User: The target is 2-dehydropantoate 2-reductase from Bacillota, an enzyme of pantothenate synthesis.

Its sequence: MKIAMIGSGAAGSVFACYLKKGGADLTLVDRYKAHMDKCASVGMTFVTPEGEELLTGFKTAATAENIGVQDVVILMVKATQTDSIMPTLNNCIGEDTVVVSLQNGLGNDDVLAKYVGKDRILYGFGTIGTELPEPAKCVSKPESGIIMHFGAAEKSPLTDKVGKALEECFCKGGCPTRFEADIRPFVWKKAISNSGYNTLSSLLRLKVGEFLDTEEGVELIKTVWAEGCAVCKAVTGVDLWQDMLEELPRLKTGFATYYPSMAQDVLINKRQTEIALLNGAIARYGAQYGVPTPVNSAFTQLISCIQKNYEKQYK

The starting minibinder: GDYVDMDFVSPESFEKMARLREIVENETGSPEELEALADFAARQYSGFEIEASSPEEMRKAALDFMDRN

The predicted pose of the binder on its target:
Amino acid sequence: MKIAMIGSGAAGSVFACYLKKGGADLTLVDRYKAHMDKCASVGMTFVTPEGEELLTGFKTAATAENIGVQDVVILMVKATQTDSIMPTLNNCIGEDTVVVSLQNGLGNDDVLAKYVGKDRILYGFGTIGTELPEPAKCVSKPESGIIMHFGAAEKSPLTDKVGKALEECFCKGGCPTRFEADIRPFVWKKAISNSGYNTLSSLLRLKVGEFLDTEEGVELIKTVWAEGCAVCKAVTGVDLWQDMLEELPRLKTGFATYYPSMAQDVLINKRQTEIALLNGAIARYGAQYGVPTPVNSAFTQLISCIQKNYEKQYK
Amino acid sequence: GDYVDMDFVSPESFEKMARLREIVENETGSPEELEALADFAARQYSGFEIEASSPEEMRKAALDFMDRN
């Protein structure tokens, strides 16, 4: 099974190493030449809690133009880049190619559906810390339990075959993975969680532990999450409220000194955020299903105003 | 370390990115520091735009990378 990994930063490199250990025929596609050249000529050093090993046999390319038709194309670029990257993949996407999004947010399947049929789309996420401390060396810091979850946008013989093959490949490589019969509750839980701490940290300019150390911060994150849970219940039938309450101790003990990725975008990178696929998506589904989301809507507007006016922000 | 995942950024990674933005905005730092931080930025994400041949080009490339949506 020929797999192209589109984006070989820290996360893309780690997932590629798991797939390579699982026996996949991998092509890494990234413009970071020092990394790509070393992966091709030497291989990639893969560091896990269990040890370090050198993996060899990676194919690499700067673009997907000349890599040939692939069985699977995995997107490991930021979700805001999907519309810019997908037109560049036409030469590697054939009639039976399955496209896999492991990007954050809700509705990545709908974005991809503009380019390929839903019967050829898998989407989901992973919960894993990753590092790329130097070219051709990556570090996996997995959380416990199932690390990867994905499922079909539309069930088909092709997505069933590829989803099962990817699950087996990741698991054989040492990455606990599930091909879910219904991926929606898992993606909703991740998006609801992010909609609280991503956005609060960005708006307040505080680390996760700092805003959660205030009564007001705890009450506000619960309010944001409660709206998302109500929308999720209307859309999927699943009540995620207890799962969200369990997120508080995880955030306070595991990530108190961290900034979420959106905070890096807002505070440092000064770029477009994933707000439209997080709080914005929750608000859109809320409107569609008659569920009020005033706090998610307000957060969406606040971040949208900020990201359109970075150069005007008072210092 | 240089911990990065899809959801969280370690304090060390956050500070390196903040230093990169400071260098670019103020036109300070050595060519070596700028190159090292721009290379670090490429390693955090897909590195499609971090290539340059001079300090001025590296500053521009790093700023464009940080501003890109």

What is the site like?

Reply: It is a broad site, formed mostly by loops and helices. The binder's N-terminal loop runs past the target's polar Asn104 and Lys190 and an aromatic patch around Tyr197 and Tyr258. Its helices reach target Tyr32 and the stretch from Gln264 to Lys270. All structures and outcomes here come from computation, not experiment. Each trial edits the best design so far, called the template, and is compared with it.

User: What does M6H do?

Reply: Binder Met6, in the N-terminal loop, hydrogen-bonds through its backbone to target Asn104 and Ser261. The edit scores below the template and is dropped. Histidine cannot be placed reliably, so contacts offer no explanation.

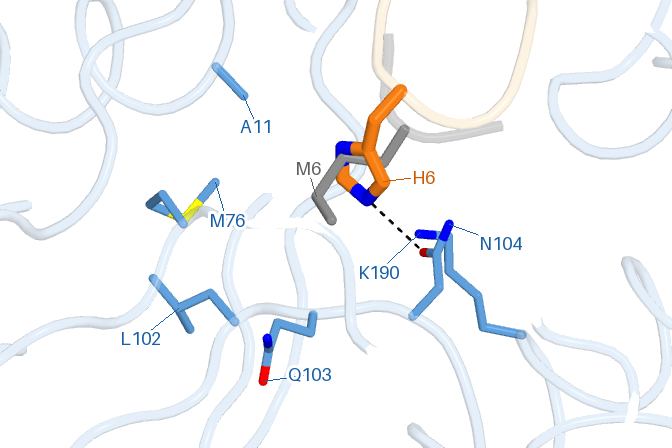
M6H near target Leu102, Asn104 and Lys190, with the old side chain gray, the new one orange and target residues blue. In every panel, a dashed line is a polar contact in that particular model; the text follows the consensus of the predictions, so the two can differ.

User: And F8L?

Reply: In the same loop, binder Phe8 nestles against target Tyr197, Val208, Leu251, Phe255 and Tyr258. Leucine is predicted to be harmful, so Phe8 stays. The new pose is uncertain, but a smaller side chain may underfill this pocket.

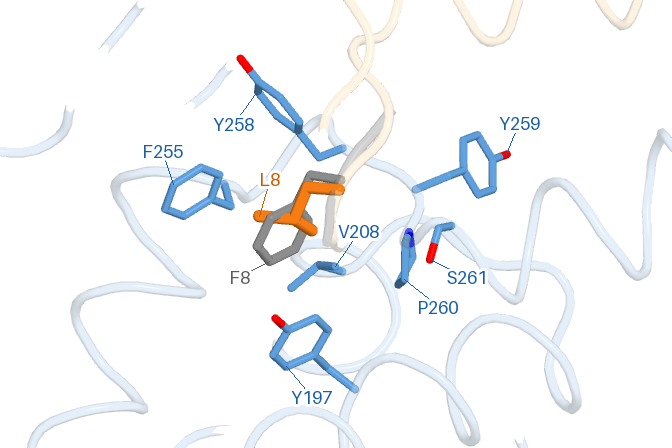
F8L among target Tyr197, Val208, Phe255 and Tyr258.

User: What about S10W?

Reply: Binder Ser10 lies against target Tyr258, just before the first helix. Tryptophan scores below the template and is discarded. No dependable pose emerges, so crowding by the large ring is only a guess.

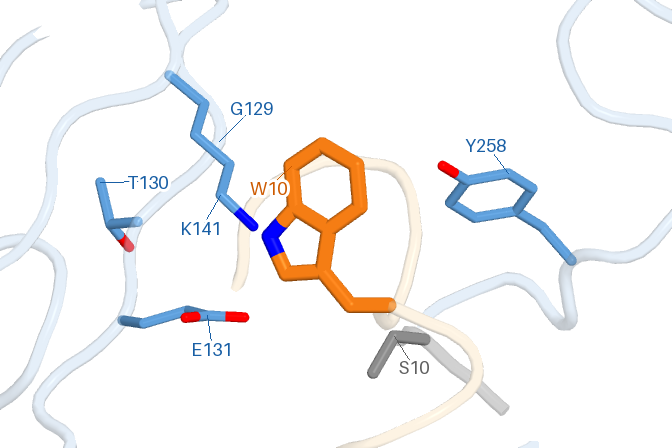
S10W with target Glu131, Lys141 and Tyr258.

User: How does S54F fare?

Reply: Binder Ser54, in the loop after the third helix, has no lasting target contact. The edit scores above the template and is carried forward. Phe54 rests against target Asn269 and Arg271, probably giving them a broad face to lie on. Elsewhere, binder Phe48 gains contact with target Ile6, Gly7 and Val29, while binder Arg21 loses a hydrogen bond to target Asn269.

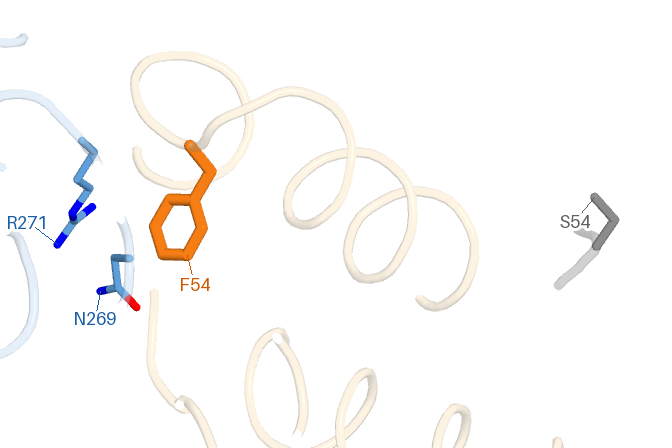
S54F beside target Asn269 and Arg271, with the old binder laid onto the new pose.

User: What happens with E27G?

Reply: Binder Glu27 sits in a loop with no regular partner on the target. Glycine is predicted to be harmless but no better, so the template stands. It finds no partner either, which probably explains the indifference.

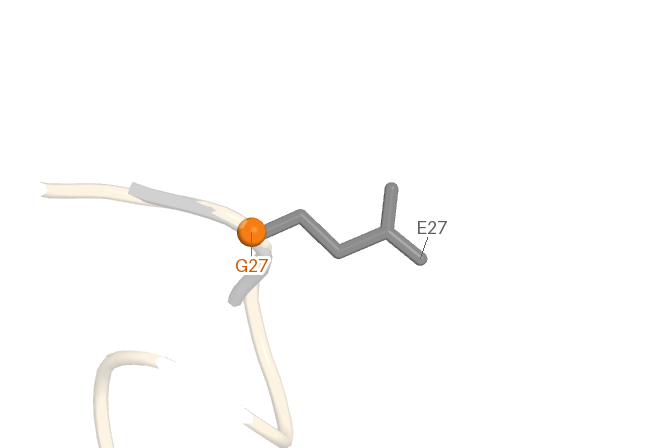
E27G, with no target residue near enough to draw.

User: And F54D together with L63Q?

Reply: Binder Phe54 touches target Asn269 and Arg271, while Leu63, in the binder's fourth helix, touches target Arg31. The pair scores below the template and is dropped. Neither new residue keeps hold of the target, and binder Ser53 loses its hydrogen bond to Arg271. Lost nonpolar packing is a likely cause, though the blame cannot be divided.

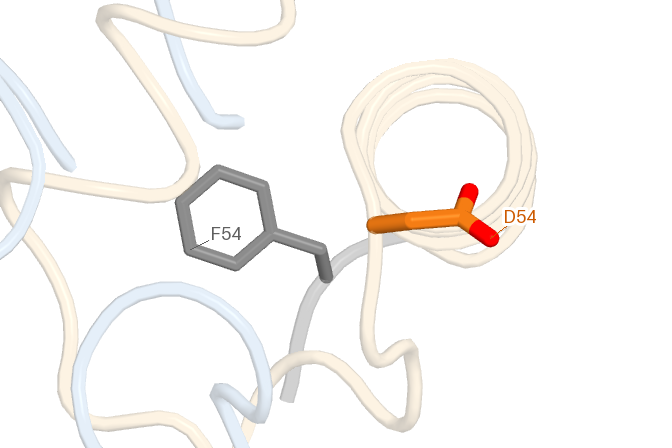
F54D, with no target residue within drawing range.

User: What does D5S do?

Reply: Binder Asp5, in the N-terminal loop, sits close to target Glu143, another negative charge. Serine scores far above the template and is adopted. It only grazes target Ile128 and Gly129, so the gain plausibly comes from relieving repulsion. Binder Tyr3 also gains contact with target Phe255, while losing a hydrogen bond to target Glu131.

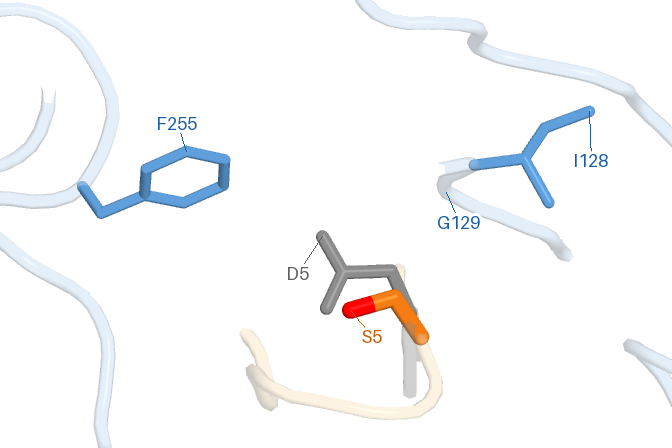
D5S near target Ile128, Gly129 and Phe255.

User: How about D7Y?

Reply: Binder Asp7 forms a salt bridge with target Lys190 and hydrogen bonds with Asn104 and Asn194. The edit is predicted to be very harmful, so Asp7 stays. Tyrosine keeps a backbone bond to target Ser261 and reaches the backbone of Gly126, but merely leans on Asn104, Thr127 and Lys190. This polar pocket appears to need a compact, charged partner.

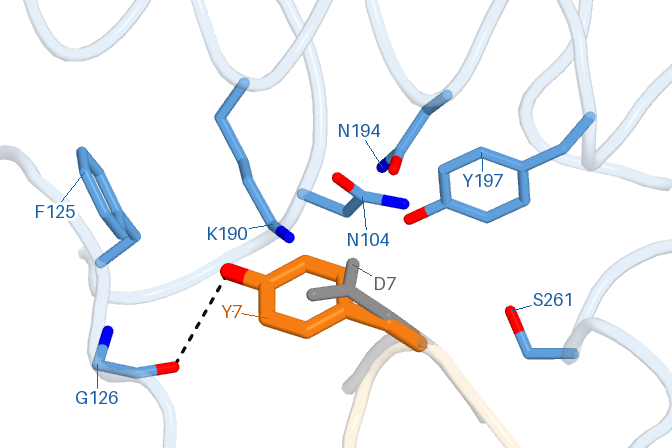
D7Y among target Asn104, Gly126, Lys190 and Asn194.

User: What about S13A with A52L?

Reply: Ser13, in the binder's first helix, brushes target Gln264, and Ala52, in its third, touches target Gln81. Together the edits are predicted to be helpful, and both join the template. Ala13 still only brushes Gln264, whereas Leu52 extends across target Gln81, Ser84 and Ile85. Fuller packing against that helix may be the reason, but neither edit is tested alone.

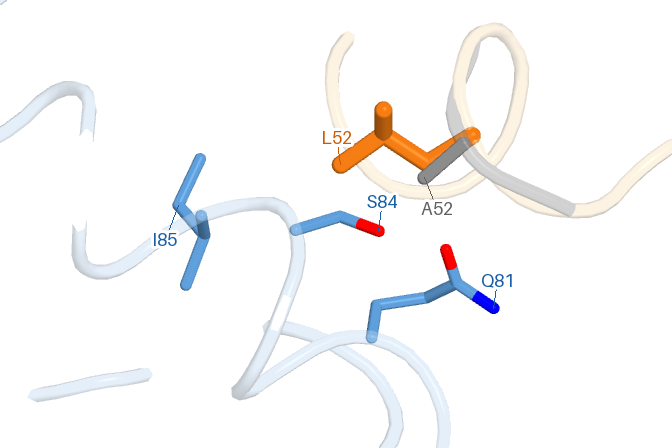
A52L beside target Gln81, Ser84 and Ile85.

User: And P11E?

Reply: Binder Pro11 begins the first helix, against target Thr257. Glutamate scores about level with the template, which keeps proline. It forms a salt bridge with target Lys207, perhaps only enough to offset the lost Thr257 contact.

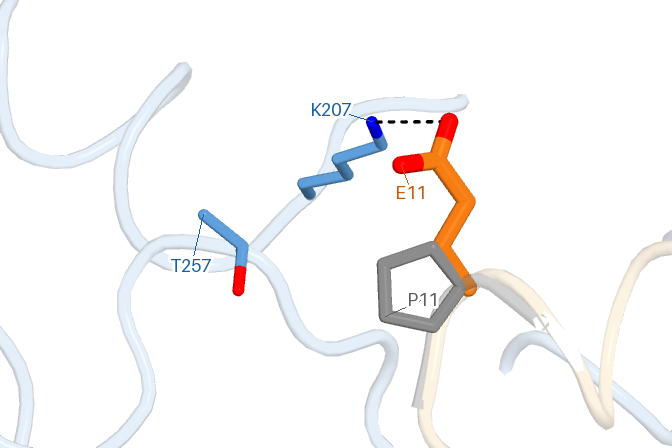
P11E with target Lys207 and Thr257.

User: How does V4N fare?

Reply: Binder Val4, in the N-terminal loop, hydrogen-bonds through its backbone to target Thr130. Asparagine scores below the template and is set aside. Those bonds survive, so the local contacts do not explain the result. Valine's branched side chain may favor the extended backbone shape. Farther away, binder Gln44 loses its hydrogen bond to target Gln264.

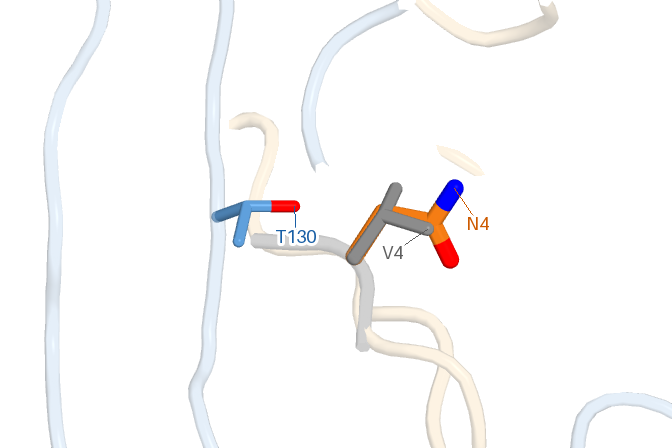
V4N beside target Thr130.

User: What does N69Q do?

Reply: Asn69, the binder's C-terminal residue, makes a backbone hydrogen bond with target Ala34. The edit is predicted to be harmless, without a gain, and is not kept. Gln69 instead lies against target Tyr32 and Ala34, apparently an even trade.

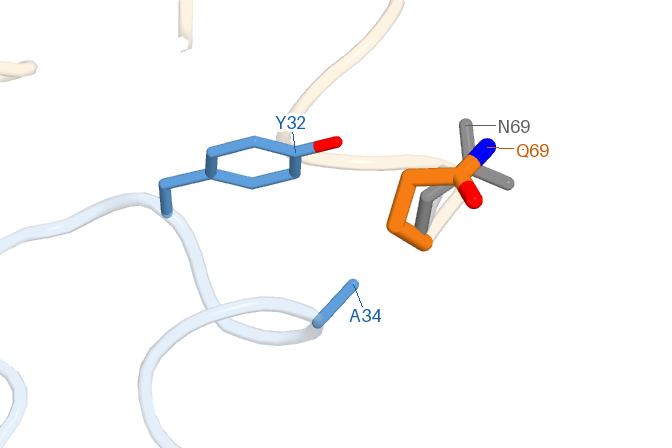
N69Q near target Tyr32 and Ala34.

User: And V9M with M17F?

Reply: Binder Val9 pairs its backbone with target Tyr259 and touches Gln264. Met17, in the binder's first helix, skims target Gln264, Ile268 and Asn269. This trial scores far below the template, and both edits are dropped. The new residues keep those contacts, but binder Gln44 and Tyr45 lose hydrogen bonds to Gln264 and Asn269, respectively. Extra bulk from either edit may displace that part of the binder.

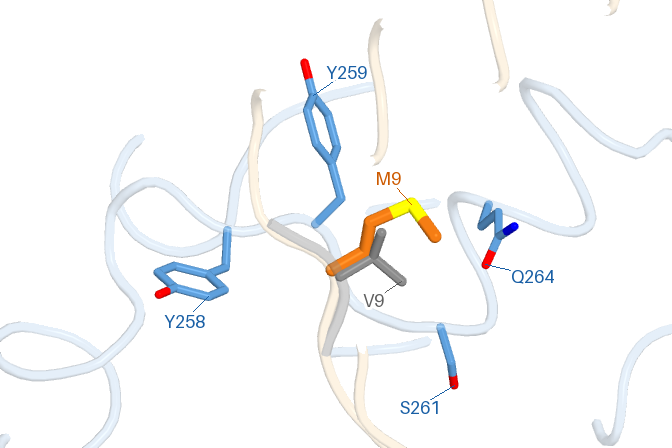
V9M with target Tyr258, Tyr259, Ser261 and Gln264.

User: What happens with Y45M?

Reply: Binder Tyr45, in the loop after the second helix, hydrogen-bonds to target Gln264 and Asn269. Methionine is predicted to be harmful, so tyrosine remains. Met45 makes only glancing contacts, and binder Gln44 also loses its bond to Gln264. The tyrosine hydroxyl likely supports a polar network that methionine cannot.

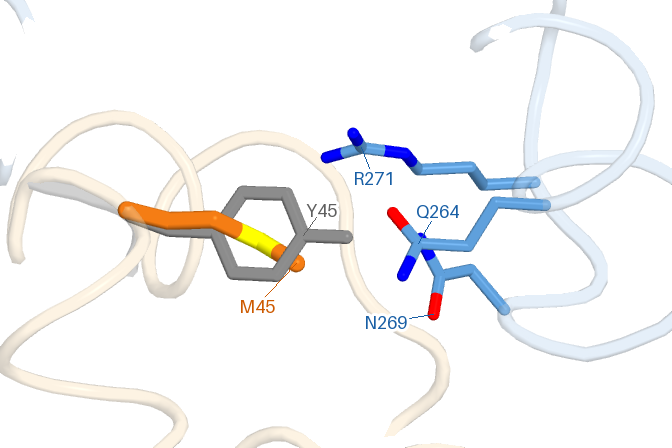
Y45M near target Gln264, Asn269 and Arg271.

User: How about F8P?

Reply: Binder Phe8 still occupies the target pocket running from Tyr197 to Tyr258. Proline scores far below the template and is discarded. It retains Phe255 and Tyr258 but misses Tyr197, Val208 and Leu251, and binder Tyr3 loses much of its packing. As with leucine, the pocket seems to want a larger ring, and proline may also distort the loop.

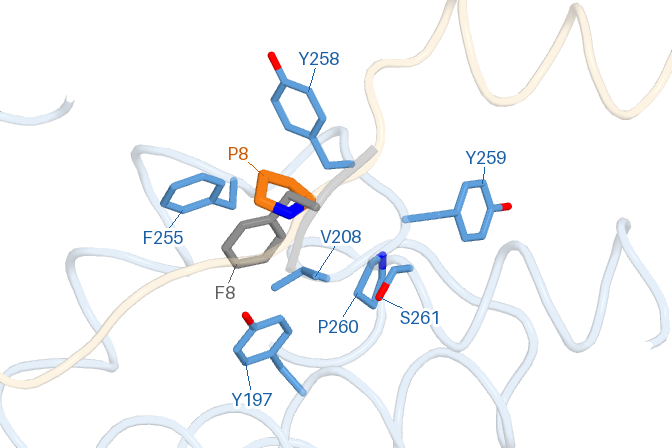
F8P among target Tyr197, Val208, Phe255 and Tyr258.

User: And E51I?

Reply: Glu51, in the binder's third helix, forms a salt bridge with target Arg31. The edit is predicted to be harmful, leaving the template unchanged. Isoleucine touches Arg31 but cannot pair with its charge, which is the probable cost. Binder Leu63 also slips off Arg31.

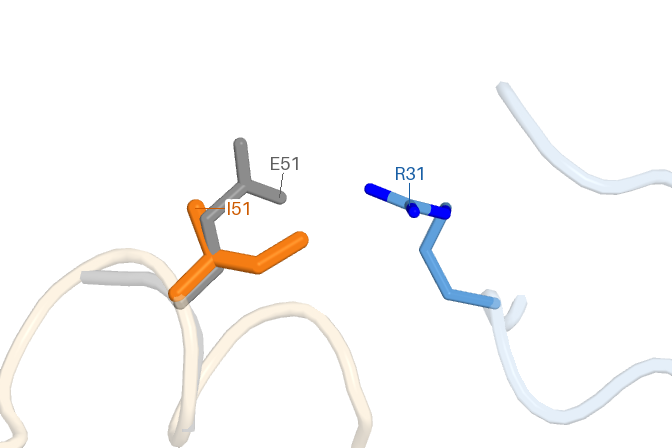
E51I beside target Arg31.

User: What about V4N with F54S?

Reply: Binder Val4 bonds to target Thr130, and binder Phe54 covers target Asn269 and Arg271. The combination scores far below the template and is dropped. Asn4 keeps only the backbone-to-backbone bond, Ser54 has no stable contact, and binder Phe8 loses touch with target Val208. Since V4N alone costs less, removing the ring probably adds to the harm.

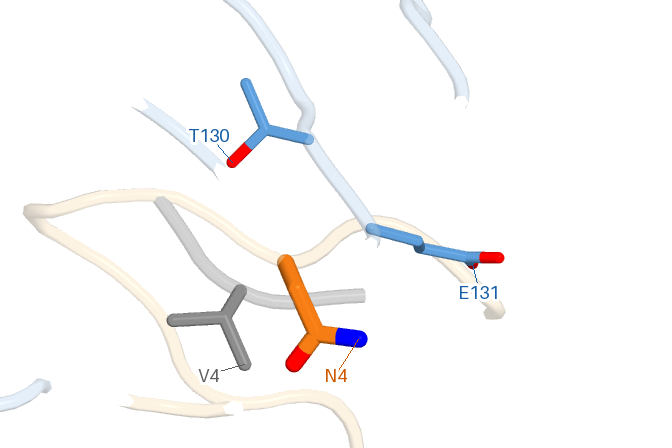
V4N with target Thr130 and Glu131.

User: Which design is best overall?

Reply: The template carrying D5S, S13A, A52L and S54F, which scores far above the start and has a confidently predicted interface.

Its sequence: GDYVSMDFVSPEAFEKMARLREIVENETGSPEELEALADFAARQYSGFEIELSFPEEMRKAALDFMDRN

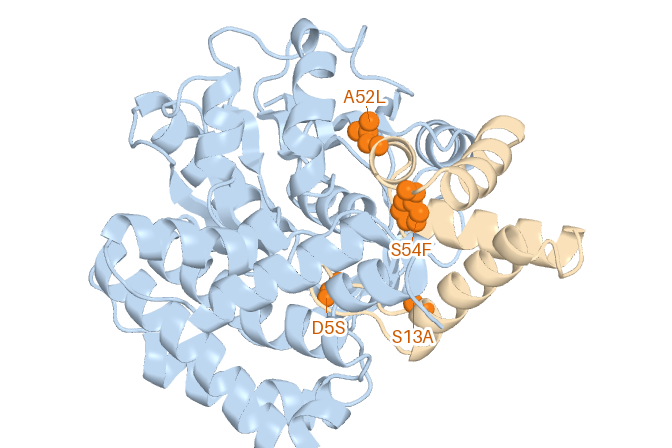
The whole final complex, with the target pale blue, the binder pale orange and side chains that differ from the start as orange spheres.

User: What does this target want from a binder?

Reply: The predictions favor an N-terminal loop held by backbone hydrogen bonds, with valine at binder position 4, a small neutral residue such as serine at 5, aspartate at 7 facing target Lys190, and phenylalanine at 8 filling the aromatic pocket. Further along the binder, they favor Tyr45 bonding to target Gln264 and Asn269, Glu51 pairing with target Arg31, and Phe54 lying on target Asn269 and Arg271. Binder Ala13 and Leu52 are favored as a pair, while positions 11, 27 and 69 tolerate the edits tried.

They disfavor a negative charge near target Glu143, histidine at binder position 6, tryptophan at 10, and added bulk at 9 and 17 together. They also disfavor giving up the rings at 8, 45 and 54, or trading the salt bridges at 7 and 51 for packing alone.